The target was a PD-(D/E)XK nuclease superfamily protein from Bacteria, and the sequence shown may be only one domain of it.

Target sequence: MQVRFTQNQLTELFKASASKLFQKDVNSILDGVSEPMLCSRMAIYMENLFPDYKIEGNYYADTEFNRKQNGKVKTIIDDQMQVIRIKCDLLLHSRGEEVPDNLITVEMKKSSRPAFHKAADRKRLRAMTKKQDVYSTDGTTHPEHVCGYIIGIYMEIDKSKRTCLFEKYKGGDMIESWSLTF

Starting binder sequence: SDLEQQLRELEHEAREAAEEFEIEYGGLQEIYRRTGDPKWAIIKRKARADHEEMQRNFRASIADLRRRL

In silico complex, binder last:
């Protein structure tokens, strides 16, 4: 039995990428630059770190800001019979080219965002990290290309306190949280 | 200003959410029409209720930002 990527490996890649963000982009964060712009910078850092964390194969750090221009938002049905939009800020995935396909999904929020937005992000991360009990809107039981991420991360950036809260999701559950000061 | 940027972002997101809901709901109506399965009537009803709640939350947050400007 061989596991190609461990959750610890992926978590350490994510932490290194986030550390780069808070090292290089502090002034942009303090100036109120948007979550999509910060996610674009993190995507670059994440891909640059692939060799250091042995991310081999056709994997990409993609941002989802272009999905509004396409008008196409994929959805799934969760175990509560609720529709969840598959619209995450940053994805580490292979675009269907590798097994496993879906490695990391990230939601980023400024602390000033309304509580209902933050709750929606957390709900989405729970749904996207589940490997079962999730349905596509066409009625299949497991939408193989839109969920099943090994880990999900919720990031909440508080520029006034100069802190970031992180929550890690696996298998539909929040399993770890930590914070940093920047 | 920071509040003006937050307001514009929230107004944009409210419009985007409404557009996304129309596509999503139309898809659910089609599935229900095609299958007749009552579970899709439940899913449809929850999606509409969730959308209406989300839009109320957007309106409340937008109104709060406008008062603070």
């Amino acid at each position: 039995m061989q596991v190609r990527f461990t959750q610890n490996q992926l978590t350490e890649l994510f932490k290194a990428s986030a550390s780069k963000l808070f090292q290089k982009d502090v002034n942009s964060i303090l100036d109120g630059v948007s979550e999509p712009m910060l996610c674009s910078r993190m995507a670059i850092y994440m891909e640059n770190l692939f060799p250091d964390y042995k991310i081999e194969g056709n994997y990409y750090a993609d941002t989802e800001f272009n999905r509004k221009q396409n008008g196409k938002v994929k959805t799934i049905i969760d175990d509560q019979m609720q529709v969840i939009r598959i619209k995450c800020d940053l994805l580490l995935h292979s675009r269907g080219e590798e097994v496993p396909d879906n490695l990391i999904t990230v939601e980023m929020k400024k602390s000033s965002r309304p509580a209902f937005h933050k709750a929606a992000d957390r709900k989405r991360l729970r749904a996207m990290t589940k490997k079962q009990d999730v349905y596509s809107t066409d009625g299949t039981t497991h939408p193989e290309h839109v969920c099943g991420y090994i880990i999900g991360i919720y990031m909440e950036i508080d520029k006034s306190k100069r802190t970031c809260l992180f929550e890690k999701y696996k298998g539909g559950d929040m399993i770890e949280s930590w914070s940093l000061t920047f | 200003s920071d509040l003006e940027q937050q307001l514009r972002e929230l107004e944009h997101e409210a419009r985007e959410a409404a557009e996304e809901f129309e596509i999503e709901y139309g898809g659910l109506q089609e599935i229900y029409r095609r299958t007749g399965d009552p579970k899709w009537a439940i899913i449809k009803r929850k999606a509409r209720a969730d959308h209406e709640e989300m839009q109320r939350n957007f309106r409340a947050s937008i109104a709060d930002l406008r008062r603070r400007l």

Every structure and every effect on binding described here was inferred by computation; none was observed in an experiment.

Trial 1 combined two substitutions in the binder, E24D on helix 1 and N57D on helix 2. Predicted affinity fell, so the starting design remained the current lead. E24 had lain against the target's V83 while forming a salt bridge with R85, both on strands. D24 kept the salt bridge but lost V83, perhaps because its side chain is one carbon shorter. D57 still touched F116, as N57 had. The pair was tested together, so the drop cannot be assigned to either change.

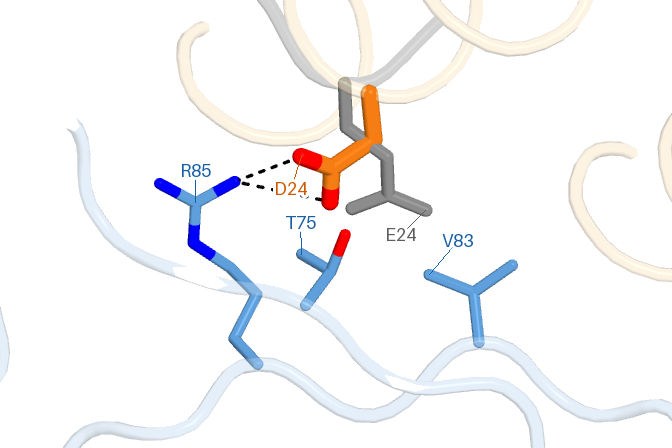
Close-up of E24D, with the old side chain in gray, the new one in orange and target residues T75, V83 and R85 in blue. Each close-up shows one of several predicted models, with close polar atoms joined by dashes; only those that persist from model to model count as bonds in the text.

Trial 2 made a single substitution on helix 1, H12R. The design ranked level with the current lead, which was kept. Neither H12 nor R12 held a lasting contact with the target. That probably explains the flat result: a larger, positively charged side chain changes little where it has no steady partner.

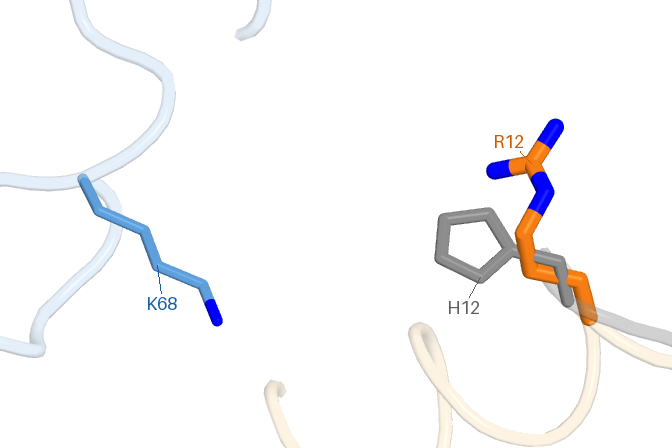
Close-up of H12R, with target residue K68 drawn.

Trial 3 placed two aromatic residues on helix 1, Q6Y/E20W. Predicted affinity fell sharply, and the current lead stood. Q6 had made only slight contact with the target's S112, whereas E20 had touched V73 and formed salt bridges with R85 and K87. With both substitutions present, the model no longer settled on a reliable placement for the binder, so there were no new contacts to interpret. Tryptophan cannot replace the negative charge that E20 offered to two basic residues, which may have contributed, but Q6Y could also have been responsible.

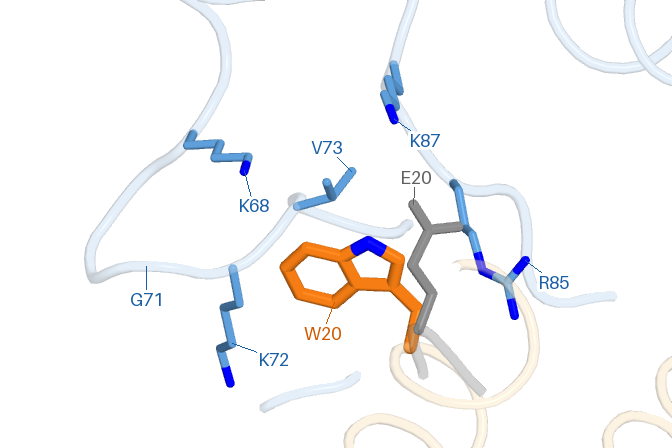
Close-up of E20W, with target residues K68, G71, K72, V73, R85 and K87 drawn.

Trial 4 tested E9S, near the start of helix 1. It ranked lower than the current lead and was not carried forward. E9 had formed a salt bridge with R113, in a target loop; S9 was left with only a marginal contact there. Serine is short and uncharged, so the loss of charge pairing is the likely reason. The binder's F58, far away in sequence, also lost its contact with H117.

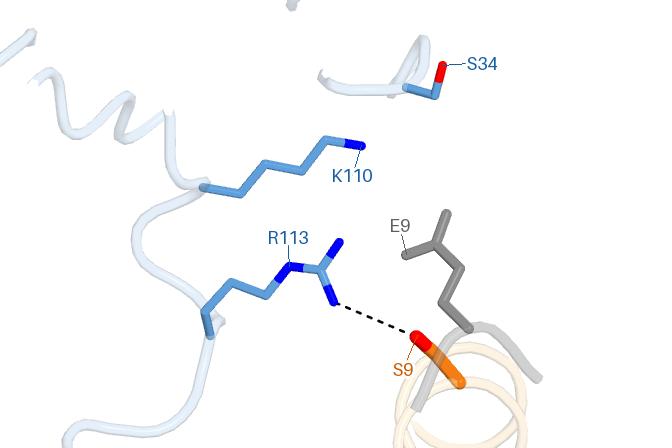
Close-up of E9S, with target residues S34, K110 and R113 drawn.

Trial 5 joined E16S on helix 1 to D50E on helix 2. Predicted affinity fell, and the lead did not change. E16 had rested against the target's K68, but S16 found no stable partner. D50 had only grazed Q82, while the longer E50 reached K123 and formed a salt bridge. That new bridge did not make up for whatever the pair lost. The loss of an acid beside K68 is a plausible cause, although the two changes were never separated.

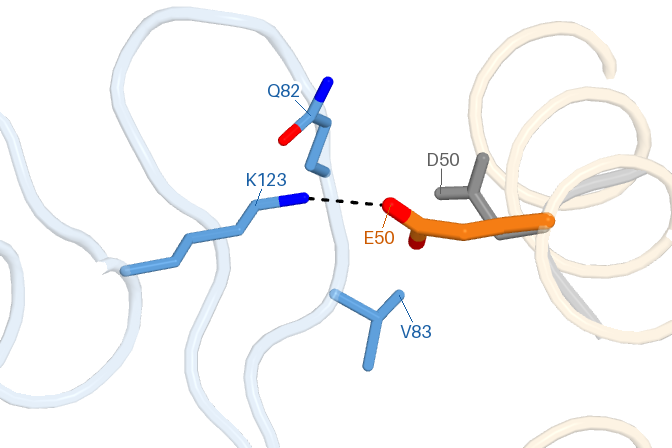
Close-up of D50E, with target residues Q82, V83 and K123 drawn.

Trial 6 shortened one acid on helix 1 with E20D. The design ranked higher and became the current lead. E20 had bridged R85 and K87 and touched V73. D20 bridged K68 and K87 instead, and stayed in contact with V73 and R85. The negative charge therefore remained among the same basic residues but was shared differently. The smaller side chain may simply have fitted this crowded, positively charged patch better.

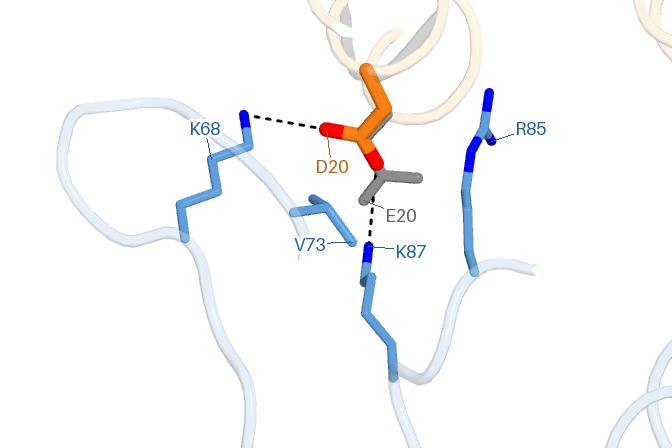
Close-up of E20D, with target residues K68, V73, R85 and K87 drawn.

Trial 7 changed two positions on helix 2, K46F/N57G. Predicted affinity fell by a wide margin, and the design carrying D20 was retained. K46 had touched M81 and hydrogen-bonded to the backbone of Q80; F46 kept M81 but could not make the hydrogen bond. G57, having no side chain, kept only a trace of the contact N57 had made with F116. Elsewhere, the binder's Q5 lost its hydrogen bond to the backbone of G32, while D50 gained a salt bridge with K123. Losing polar contact at 46 and bulk at 57 could each have hurt, and the trial does not say which mattered more.

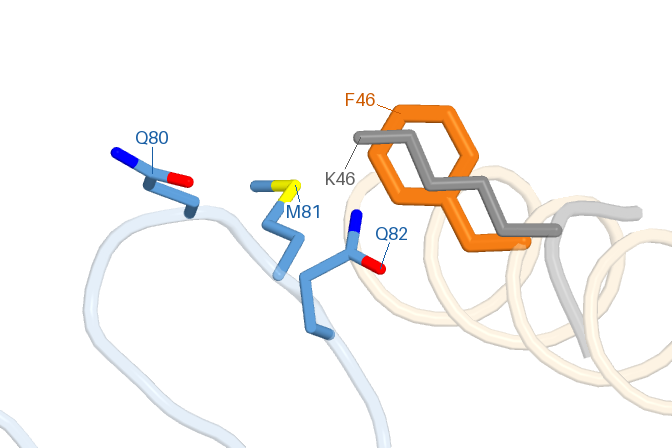
Close-up of K46F, with target residues Q80, M81 and Q82 drawn.

Trial 8 tested E24D alone, now beside D20. It ranked lower, and E24 was kept. The salt bridge with R85 survived the change, so loss of charge pairing does not account for the result. The one contact that disappeared was elsewhere: the hydrogen bond from the binder's K46 to the backbone of Q80. The shorter acid may have let the helices settle slightly differently, but the contacts do not establish this.

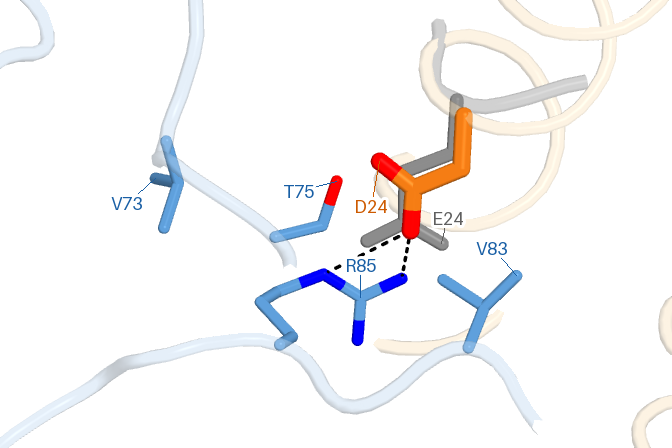
Close-up of E24D, with target residues V73, T75, V83 and R85 drawn.

Trial 9 exchanged one basic residue for another on helix 2, K39R. The ranking was essentially unchanged, and the lead kept its lysine. Both K39 and R39 lay against M81, on a target strand. Since the two side chains are long and positively charged, similar behavior at this position is unsurprising.

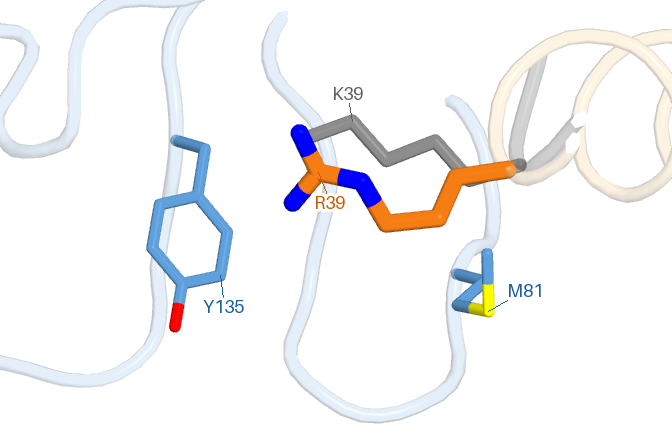
Close-up of K39R, with target residues M81 and Y135 drawn.

Trial 10 paired D20E on helix 1 with F58K on helix 2. Predicted affinity dropped steeply, and the current lead was untouched. D20 had bridged K68 and K87, and F58 had touched F116 and H117 on a target helix. With both changes in place, the binder's modelled position became unreliable. The starting design also carried E20 and was placed without this problem, which points to F58K. Lysine lacks the aromatic surface that phenylalanine presented to F116, a likely reason for the failure.

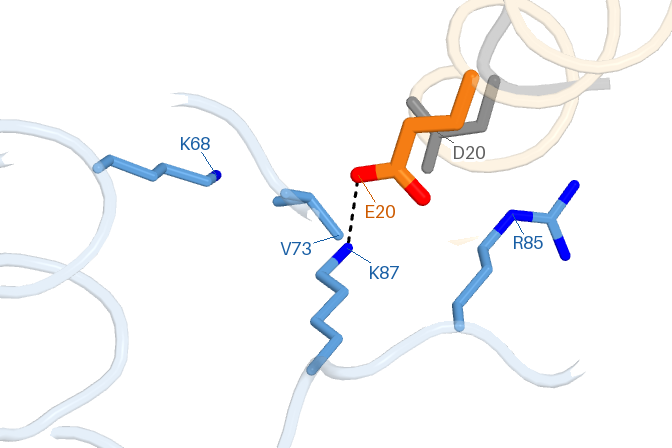
Close-up of D20E, with target residues K68, V73, R85 and K87 drawn.

Trial 11 shortened another helix 1 acid with E13D. Predicted affinity rose, and this design became the current lead. D13 preserved both contacts of E13, the salt bridge with R113 and the touch on H117, so its own contacts do not explain the gain. Other binder residues did pick up partners: Q6 met S112, E16 met R67 and I23 met V73, while K39 let go of M81. A slight resettling of the helix around the smaller acid is one possible reading.

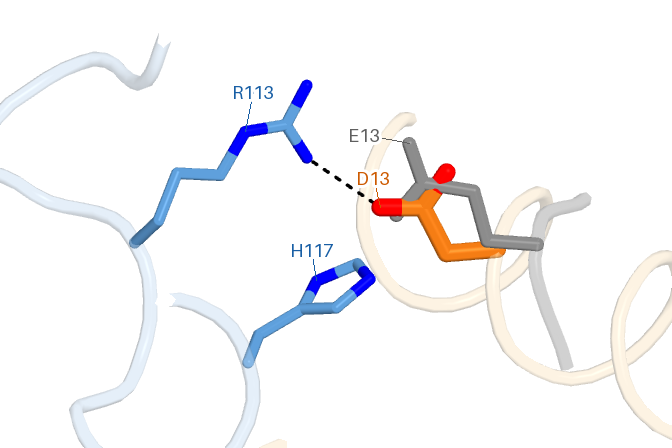
Close-up of E13D, with target residues R113 and H117 drawn.

Trial 12 brought together A17D on helix 1 and D50N on helix 2. The pair ranked higher and was carried forward as the current lead. A17 had reached R85 only through its own backbone, by a hydrogen bond; D17 formed a salt bridge with R85 through its side chain. D50 had barely met Q82, and N50 had no stable contact. E16 lost a salt bridge with K87. The new acid opposite R85 is the more visible improvement, but D50N was never tried alone, so its share is unknown.

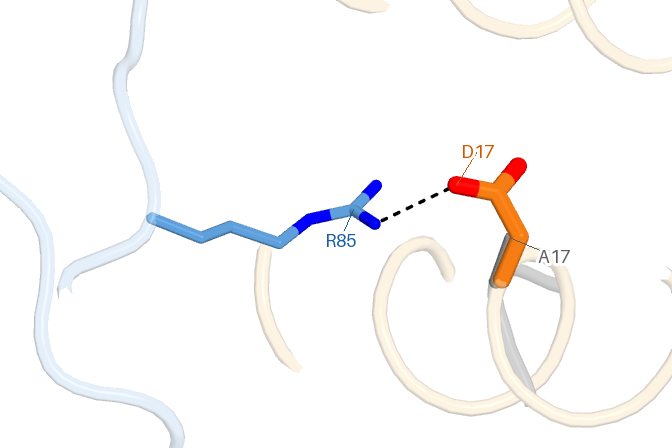
Close-up of A17D, with target residue R85 drawn.

Trial 13 removed the acid at position 20 with D20S. The ranking barely moved, and the lead kept D20. The salt bridges with K68 and K87 vanished along with the contact with V73, leaving S20 against R85 alone. So much lost contact for so little effect suggests that the other acids nearby, D17 among them, may have covered for the missing charge.

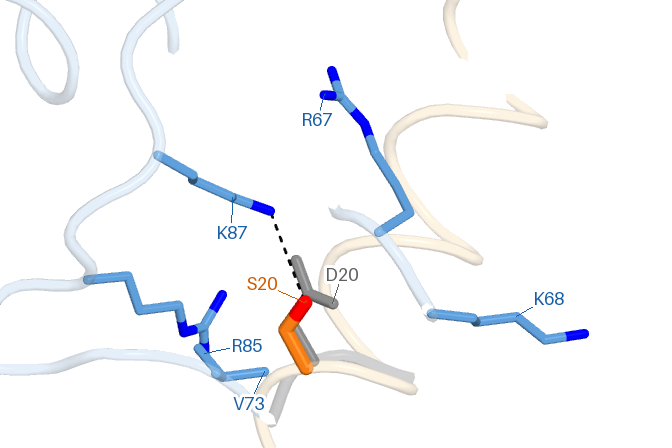
Close-up of D20S, with target residues R67, K68, V73, R85 and K87 drawn.

Trial 14 restored the longer acid at the same position, D20E. It too ranked about level with the current lead, which was left as it was. E20 bridged R85 and K87 and touched V73, giving up the bridge to K68. The advantage aspartate had shown over glutamate in the earlier background was no longer evident, perhaps because the surrounding acids had changed.

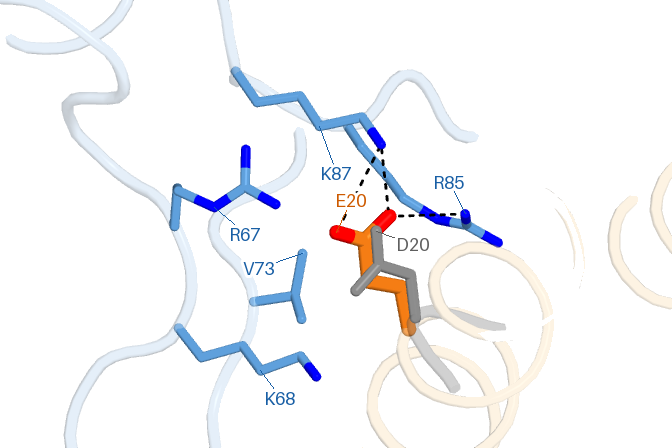
Close-up of D20E, with target residues R67, K68, V73, R85 and K87 drawn.

Trial 15 introduced an aromatic residue on helix 2, M54F. Predicted affinity neither rose nor fell appreciably, and M54 stayed. M54 had touched F116; F54 touched F116, H117 and A120 on the same target helix, and E16 regained its salt bridge with K87. These extra contacts brought no predicted benefit. Both side chains are large and hydrophobic, which may be all this position needs.

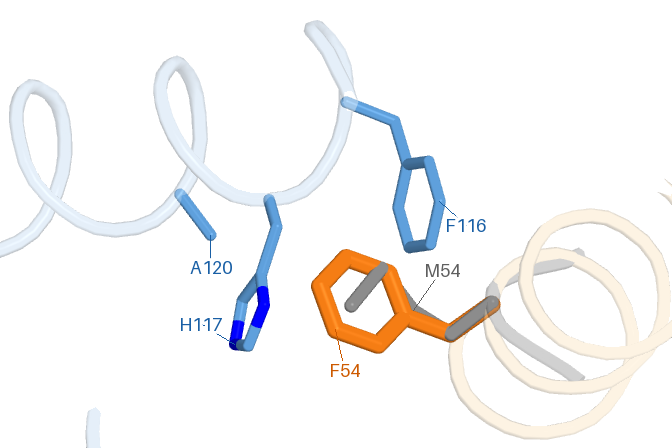
Close-up of M54F, with target residues F116, H117 and A120 drawn.

Trial 16 combined E9I on helix 1 with K46R on helix 2. The design ranked lower, and the lead was unchanged. E9 had by now bridged both K110 and R113; I9 kept only a faint contact with R113. R46 retained the hydrogen bond to the backbone of Q80 but lost M81. Contacts made by Q5, Q6 and E16 disappeared as well. An uncharged side chain facing two basic residues is the likeliest weakness, though K46R may have added to it.

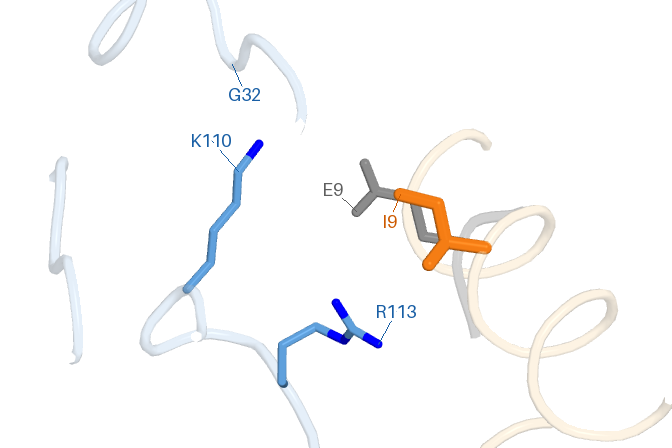
Close-up of E9I, with target residues G32, K110 and R113 drawn.

Trial 17 reversed the charge at position 24 with E24R. Predicted affinity fell, and E24 was retained. E24 had touched V83 and bridged R85, whereas R24 contacted only T75. D17 also lost its salt bridge with R85. Placing a positive side chain near the positively charged R85 probably caused repulsion.

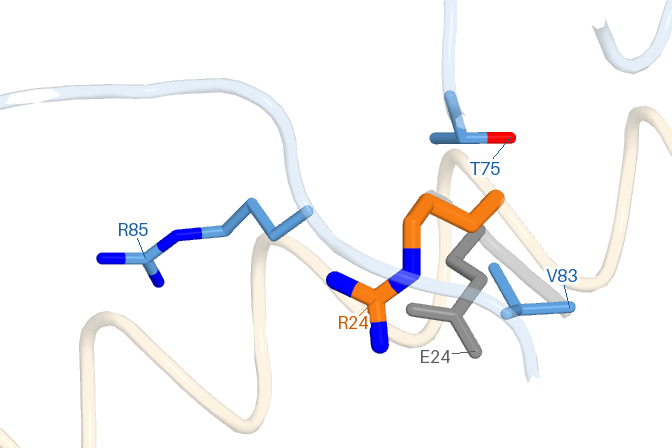
Close-up of E24R, with target residues T75, V83 and R85 drawn.

The best design overall was the one from trial 12, which carried E13D, A17D, E20D and D50N and ranked far higher than the starting design.

Final binder sequence: SDLEQQLRELEHDAREDAEDFEIEYGGLQEIYRRTGDPKWAIIKRKARANHEEMQRNFRASIADLRRRL

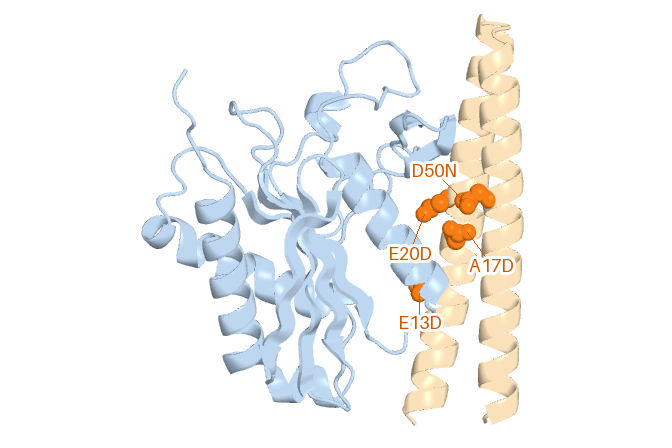
The whole final complex, with the target in pale blue, the binder in pale orange and the side chains that differ from the start as orange spheres.

Taken together, the predictions favor a binder whose first helix presents acids to the target's basic surface. Position 9 should stay acidic, facing K110 and R113, since serine ranked lower alone and isoleucine did so in a pair. Position 13 favors aspartate over glutamate, opposite R113. An aspartate at 17, facing R85, came with a gain, though D50N was made alongside it. Position 24 favors glutamate specifically: aspartate ranked lower even with its salt bridge intact, and arginine also ranked lower. Position 20 is more forgiving. Aspartate outranked glutamate at first, but in the final background aspartate, glutamate and serine were nearly equivalent; tryptophan failed only in combination with Q6Y. An acid at 16, near R67 and K68, also looks worth keeping, on the weaker evidence of a paired trial.

The second helix calls for different chemistry. Position 58 needs an aromatic side chain against F116 and H117, and lysine there appears to cost the binder its predicted placement. Position 54 accepts either methionine or phenylalanine beside F116. Lysine at 46, which touches M81 and hydrogen-bonds to the backbone of Q80, is best left alone, although both of its replacements were tested in pairs. Position 39 takes lysine or arginine equally well. The main things to avoid are positive or uncharged side chains where an acid faces K110, R113 or R85, and the assumption that an added contact will improve predicted affinity: the new salt bridge in trial 5 and the wider aromatic contact in trial 15 did not.